# A minibinder at the strand edge of a FixG Ig-like domain

The starting design is a 91-residue minibinder that lays its third strand alongside a strand of its target, a FixG Ig-like domain-containing protein from Hydrogenophaga sp.

Target sequence: MPDAFSRDRGALARQTGHGDVENTYRLQITNSLEQASGYTVRISGIEGLRLDTASGLLVGATSTHSMAVRLVLPMKWAQRHSGETLPVVFQIDPDTASAHRLVEVKSTFIVPRY

Starting binder sequence: DEFERKYRIIAELKEDEELGPNSALITFYEVDEDGGKNPLYFIYLSKVSEIKLDFLREKVKEFEEEYTEPITRKELIEIARKIVEEFEELQ

A model of the two together, with the target as the first chain:
């Protein structure tokens, strides 16, 4: 079964040299099946927000993968939310045809004050 | 849509990062017009023996030699699944 996110609060929000805002999260996906499983990661909840990493992965049999996930809000959108903490939802969608379920993980996206 | 769009793709094998011992990560990057690399898909594997690691090295090399033309994301995923299927049969 896919597993949940945890967010590293110590290095989360960053404003780039272009004024874009990125937040970094740690995704942990556990595949307990005896065969490889594919997953697609999607995000929702914030207009203009982009996933700045590969959205799909294949995790080997009986394996746990931990990866950094970056979300980027371009400056034109981020300026509207100066100093705000916005709700965001990660959707982890198993690719297999069997009775797997979409997993939603609620999180936050932090926009530093300009 | 994204599955219909074709991408120029390169593959990279990493063997020991945040992955844990005896683990491997294959990253497939799309290459844009400026030569920039953007991650498109991953394969993460554990319990990777030296023989299996040599297999993965050869598969990455074969991928880059065979898939010089752009392919769709759907085609990439099918290739990735076949690599893992063969990897798991190496026992």
């Amino acid at each position: 079964m896919p597993d949940a996110f945890s967010r590293d609060r110590g290095a989360l929000a960053r404003q780039t040299g272009h004024g874009d805002v990125e937040n970094t999260y740690r995704l942990q996906i556990t595949n307990s099946l005896e065969q490889a499983s594919g997953y697609t990661v999607r995000i929702s909840g914030i207009e203009g927000l982009r996933l700045d990493t590969a959205s799909g992965l294949l995790v080997g049999a009986t394996s746990t993968h931990s990866m950094a996930v970056r979300l980027v809000l371009p400056m034109k959108w981020a300026q509207r939310h100066s100093g705000e903490t916005l709700p965001v939802v990660f959707q982890i969608d198993p690719d297999t045809a069997s009775a797997h379920r979409l997993v939603e993980v609620k999180s936050t996206f932090i926009v530093p004050r300009y | 849509d994204e599955f219909e769009r074709k991408y120029r793709i390169i593959a990279e094998l990493k063997e020991d990062e945040e992955l844990g011992p005896n683990s491997a990560l294959i990253t497939f990057y799309e290459v844009d017009e400026d030569g920039g690399k953007n991650p498109l898909y991953f394969i993460y594997l554990s319990k990777v023996s030296e023989i299996k690691l040599d297999f993965l090295r050869e598969k990455v090399k074969e991928f880059e030699e065979e898939y010089t033309e752009p392919i769709t994301r759907k085609e990439l995923i099918e290739i990735a699944r076949k690599i893992v299927e063969e990897f798991e049969e190496l026992q």

Binder F42 and Y44 form backbone hydrogen bonds with target G56, L58 and G60. The side chain of target L58 meets binder Y41 and, from the second helix, R81 and V84. Around the rim, binder S46, R73 and E88 hydrogen-bond to target S63, S55 and the A36 backbone, respectively.

All structures and outcomes described here are computed predictions, plausible but untested by experiment. Each mutant is made from the best binder so far, the current lead, and compared with it.

## The paired strand and the helix beside it

L40→Y + Y44→H scores below the starting design. Binder H44 keeps the backbone pairing and adds a hydrogen bond to target H65, but loses the tyrosine's contact with target S63. Binder Y40 gains a backbone bond to target S55, and binder R73 a bond to target T40. Extra hydrogen bonds evidently need not make a better interface.

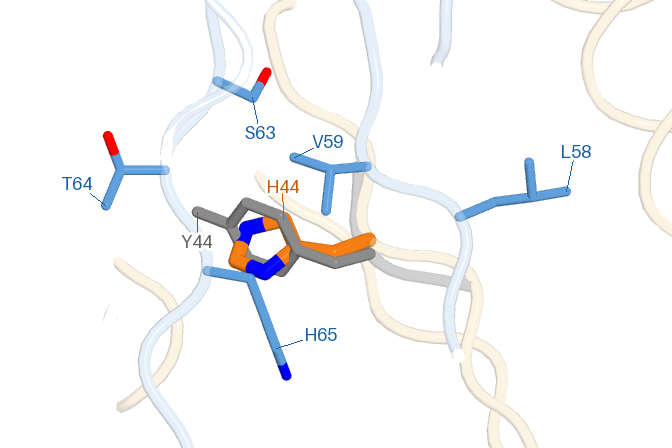
Y44→H near target L58, S63 and H65, with the old side chain in gray, the new one in orange and target residues in blue. Here and below, any dashes link polar atoms that lie close in one sampled model; the description keeps to bonds found in a majority of the models.

A80→V + R81→W is predicted to be harmless but brings no gain, so the lead stays. Binder V80 only grazes target L58, as alanine does. Binder W81 keeps arginine's contact with that leucine and spreads onto target A36 and S37, suggesting room for a broad ring.

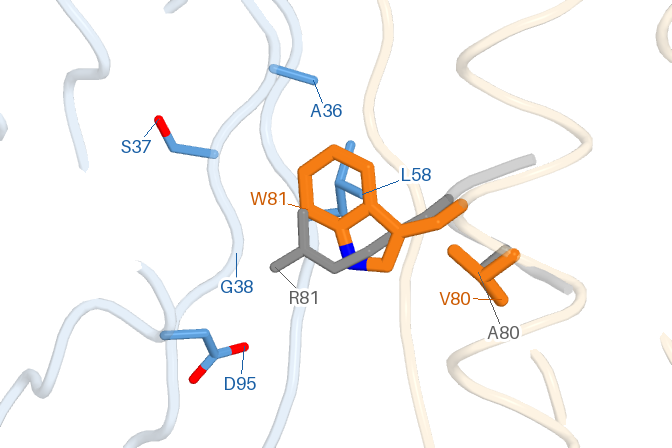
A80→V + R81→W beside target A36, S37 and L58.

With Y41→W + V84→L, the modelled interface deteriorates sharply. Both original residues rest against target L58, and the mutant has no reliable placement on the target. Enlarging two neighbors of the same leucine may crowd it.

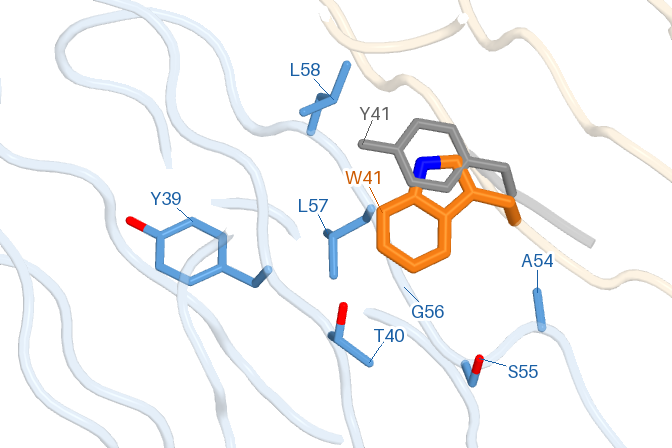
Y41→W beside target G56, L57 and L58.

Y44→D + V84→M is predicted to bind far more weakly. Aspartate replaces the ring lying against target S63 and H65 with a short, charged group, while methionine lengthens a side chain next to target L58. Either could disturb packing, but the new contacts are uncertain.

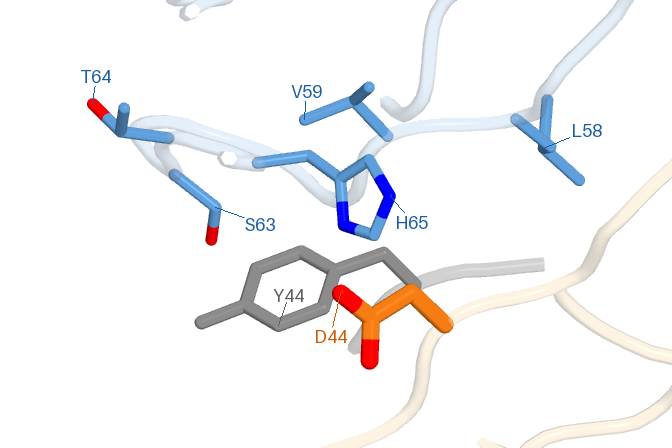
Y44→D near target S63, T64 and H65.

Y41→L + R81→Q scores below the current lead. Two side chains that touch target L58 become shorter, and the binder's position becomes unclear. Reduced cover of that leucine is a possible cause, though the effects of the two mutations cannot be separated.

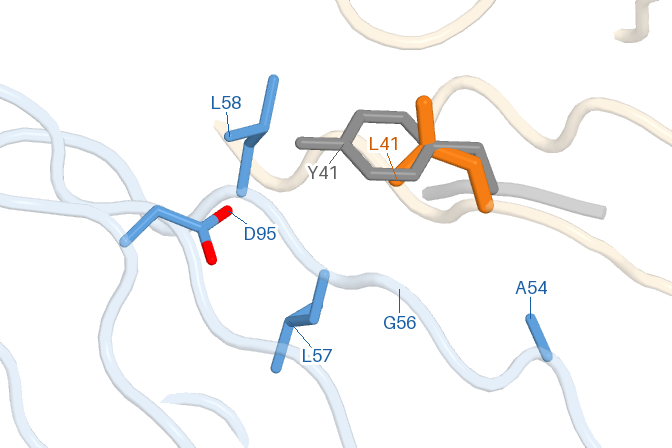
Y41→L next to target G56, L57 and L58.

The modelled interaction gets weaker with L19→F + F42→G. Binder position 19 has no consistent target contact in either form. Binder G42 retains the backbone bonds to target G56 and L58 but gives up packing against target A54, L57 and M67. Glycine's flexibility may also make it a poor residue for this strand.

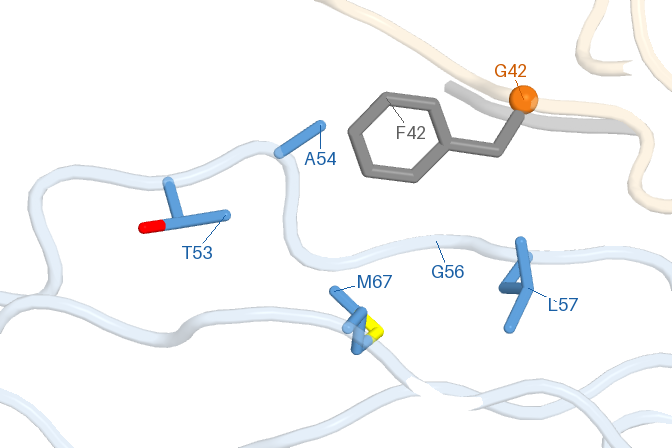
F42→G opposite target A54, L57 and M67.

## The binder's loops and the rim of the interface

L45→N + K47→S is predicted to be very harmful. The original loop residues only brush target G60 and T62, respectively, yet the mutant finds no dependable binding arrangement. Such light contacts do not explain the loss.

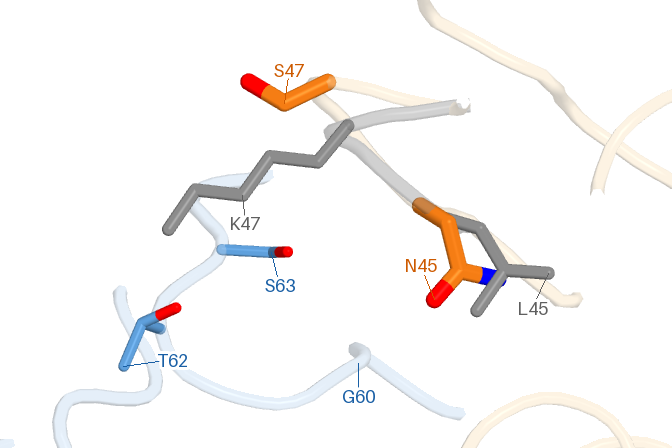
L45→N + K47→S near target G60, T62 and S63.

L19→F + L25→M scores far below the current lead. Binder L19 makes no lasting contact and L25 only skims target H65, while the mutant's placement is uncertain. Both mutants carrying F19 fare poorly, perhaps through an effect within the binder, but neither isolates it.

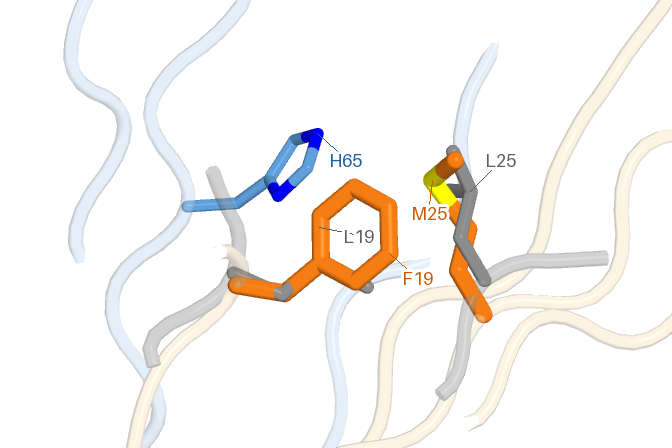
L19→F + L25→M with target H65.

The modelled interface deteriorates greatly with E18→D + A80→E. Binder E18 has no regular partner on the target, whereas A80 lies at the fringe of target L58. No trustworthy complex emerges, but a carboxylate beside that leucine could be costly to strip of water.

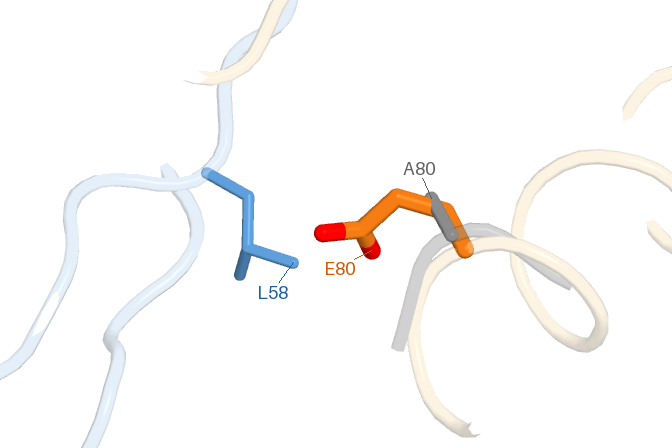
A80→E near target L58, with the mutant laid onto the earlier design's pose.

## Around target G56 to S63

I43→D + Y44→R is predicted to bind much more weakly. Binder I43 lightly touches target L58, and Y44 supplies both backbone pairing and ring packing. Adjacent charges may unsettle this stretch of strand, although the mutant cannot be positioned well enough to tell.

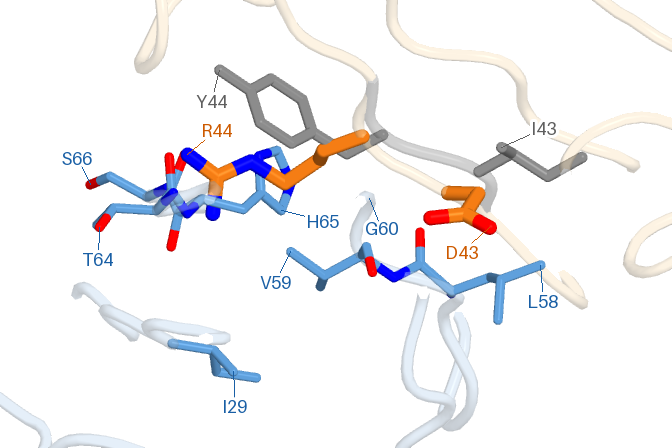
I43→D + Y44→R overlaid on the earlier design's pose, near target L58, G60 and H65.

For R73→K + A80→R, the modelled interaction gets far weaker. The arginine that hydrogen-bonds to target S55 is replaced, and a long, charged residue arrives near target L58. The resulting geometry is unresolved, but binder position 80 seems to accept a small nonpolar group more readily than either charge.

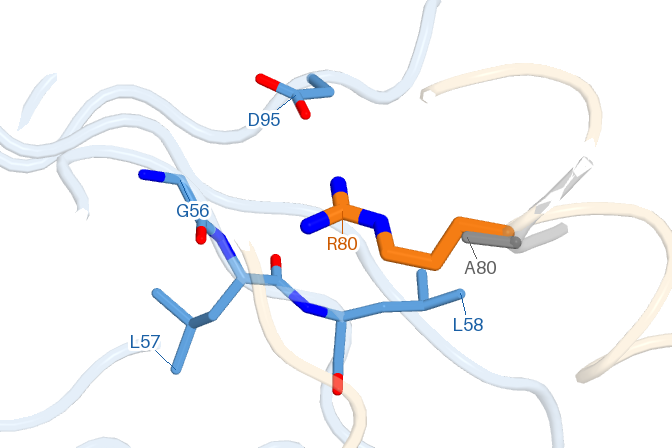
A80→R superimposed on the earlier design's pose, beside target G56, L57, L58 and D95.

Y41→R + S46→N also scores far below the current lead. Arginine replaces the ring covering target G56 to L58, and asparagine replaces the serine bonded to target S63. No clear bound arrangement remains, possibly because a charge suits the nonpolar patch poorly.

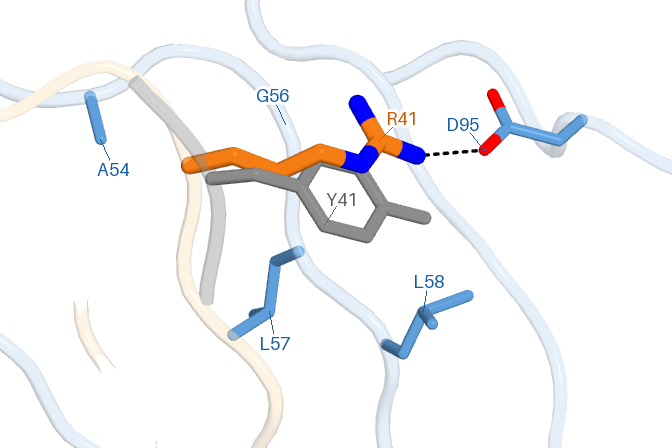
Y41→R alongside target G56, L57 and L58.

Y41→L + F42→Q is predicted to bind more tightly and becomes the current lead. Binder L41 rests on target G56, a smaller footprint than tyrosine's, and binder Q42 keeps the backbone bonds without phenylalanine's packing. Binder V84 loses its packing against target L58. In exchange, binder P39 meets target T53, and binder L40 forms a backbone bond with target G56.

Slimmer side chains may let the strands pair over a longer stretch. Since Y41→L scores below the starting design when combined with R81→Q, its partner mutation clearly matters.

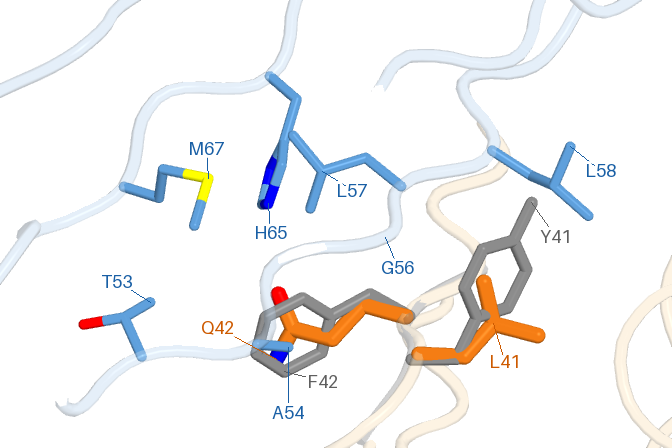
Y41→L + F42→Q facing target T53, G56, L57, L58 and M67.

On this new lead, I43→L + S46→R is predicted to be strongly harmful. Binder I43 now sits against target L58 in the lead, but the mutant has no settled placement. Losing isoleucine's strand-favoring branched shape could matter, as could adding a bulky charge to the loop.

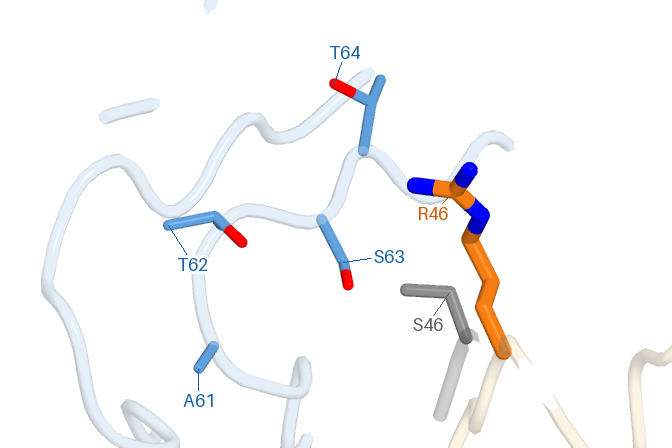
S46→R near target A61, T62, S63 and T64.

## The flanks near target H65 and A36

With G20→N + L25→P, the modelled interface improves, and both mutations join the current lead. Neither new residue holds a steady target contact, and binder L25's glancing touch on target H65 disappears. Elsewhere, binder Y44 trades target S63 and T64 for M67, and binder S46 loses its bond to target S63. Binder R81 gains a bond to the target A36 backbone, while binder V84 returns to target L58.

Removing glycine and introducing proline both restrict a backbone, so firmer loops may adjust how the binder sits.

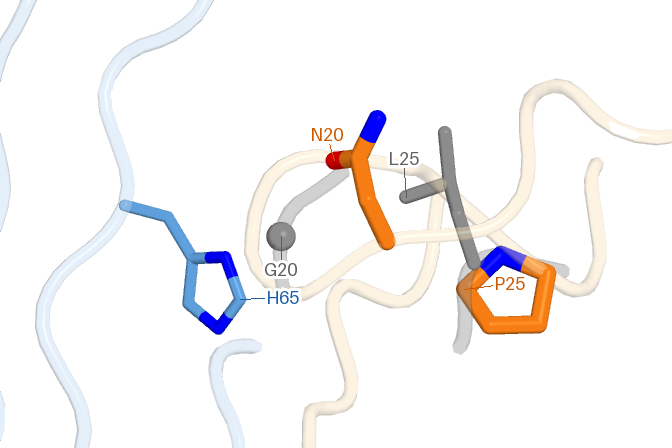
G20→N + L25→P with target H65.

Q42→Y + S46→E scores far below that lead. Binder Y42 keeps the strand pairing, lies against target T53, A54 and L57, and bonds to the A54 backbone. Binder E46 presses on target S63, which serine only grazes. However, binder R81 loses its packing with target L58, so the local gains may come at the helix's expense.

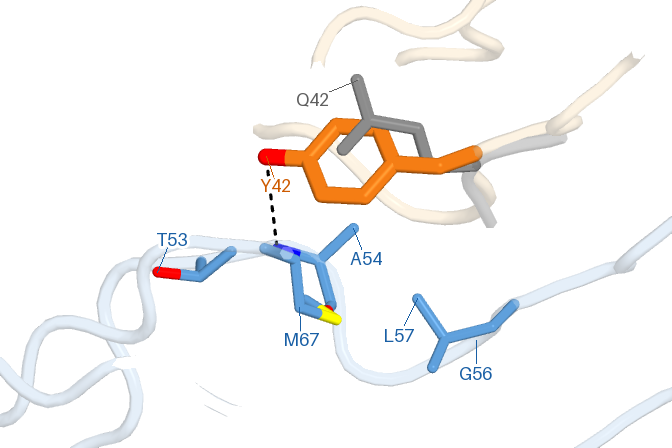
Q42→Y beside target T53, A54 and L57.

I77→L + R81→Y leaves the modelled interaction about unchanged and is not carried forward. Binder position 77 loses a faint contact with target D95. Binder Y81 covers target A36 and L58, exchanging arginine's bond to the A36 backbone for bonds to target D95 and the G38 backbone. Binder Q42 also reaches target A54. As with tryptophan, a ring here seems an adequate substitute for arginine's long side chain.

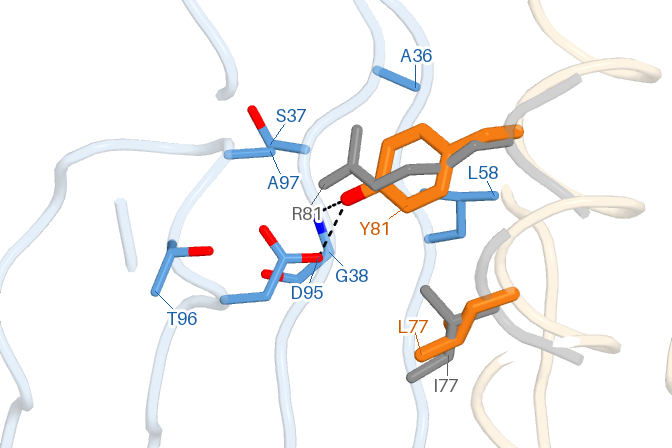
I77→L + R81→Y near target A36, G38, L58 and D95.

## The strand beside target T53 to L57

P39→R + L41→M is predicted to bind far more weakly. Binder R39 keeps proline's contact with target A54, loses target T53 and comes close to target R70, where like charges probably repel. Binder M41 retains target G56 but not L57, which may add to the cost.

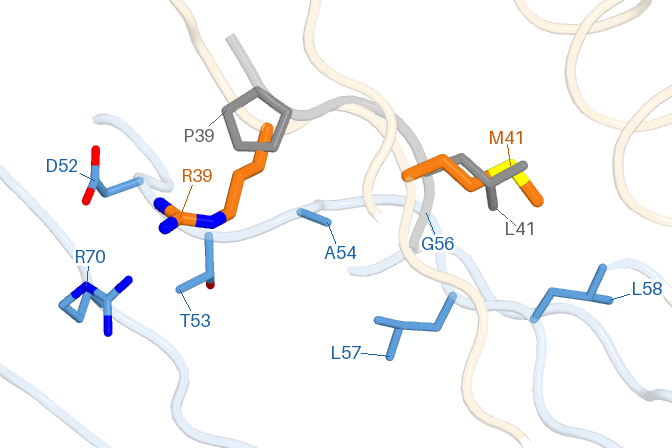
P39→R + L41→M among target T53, A54, G56, L57 and R70.

Under L41→F + K47→N, the modelled interface deteriorates severely. Binder F41 adds target L58 to leucine's contacts, while binder position 47 still has no steady partner. Binder Q42 gains target A54, and binder S46 bonds to target H65. Yet binder R73 loses its bond to target S55, and binder V84 leaves target A36, suggesting that the larger ring displaces the helix.

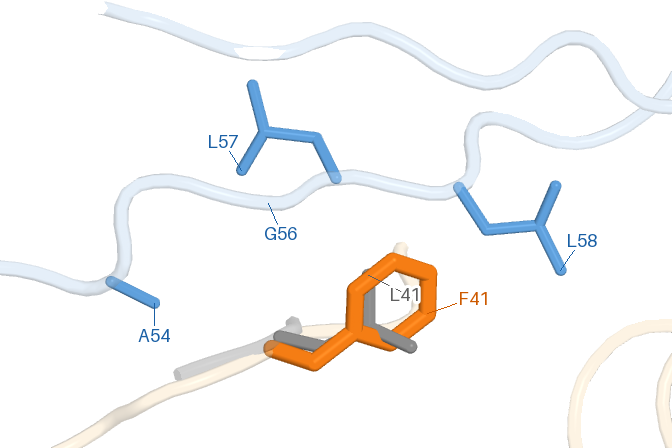
L41→F against target G56, L57 and L58.

## The interface as a whole

The best design carries G20→N + L25→P + Y41→L + F42→Q. It scores far above the starting design, and its interface is predicted with confidence.

Final binder sequence: DEFERKYRIIAELKEDEELNPNSAPITFYEVDEDGGKNPLLQIYLSKVSEIKLDFLREKVKEFEEEYTEPITRKELIEIARKIVEEFEELQ

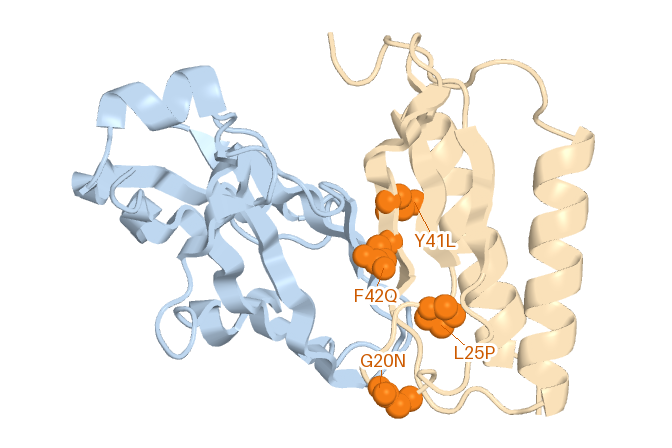
The whole final complex, with the target in pale blue, the binder in pale orange and side chains that differ from the start as orange spheres.

The predictions favor a binder whose positions 40, 42 and 44 pair their backbones with target G56, L58 and G60. Target L58 is covered by binder I43, V84 and the long side chain of R81, where an aromatic ring also appears acceptable. Binder P39 fits against target T53 and A54, and the ring of binder Y44 against target H65 and M67. Polar links finish the rim: binder E2 forms a salt bridge with target R42, binder R73 bonds to target S55, and binder R81 and E88 bond to the backbones of target A36 and A61.

Because the mutations come in pairs, preferences at single positions remain inferences. The predictions favor medium-sized leucine and glutamine together at binder positions 41 and 42, supported by N20 and P25 in the loops. They disfavor returning to rings at 41 or 42, glycine at 42, charges at 41, 43, 44 or 80, larger residues at 46, and a positive charge near target R70. Above all, they favor side chains that let the strand and helix sit on the target together.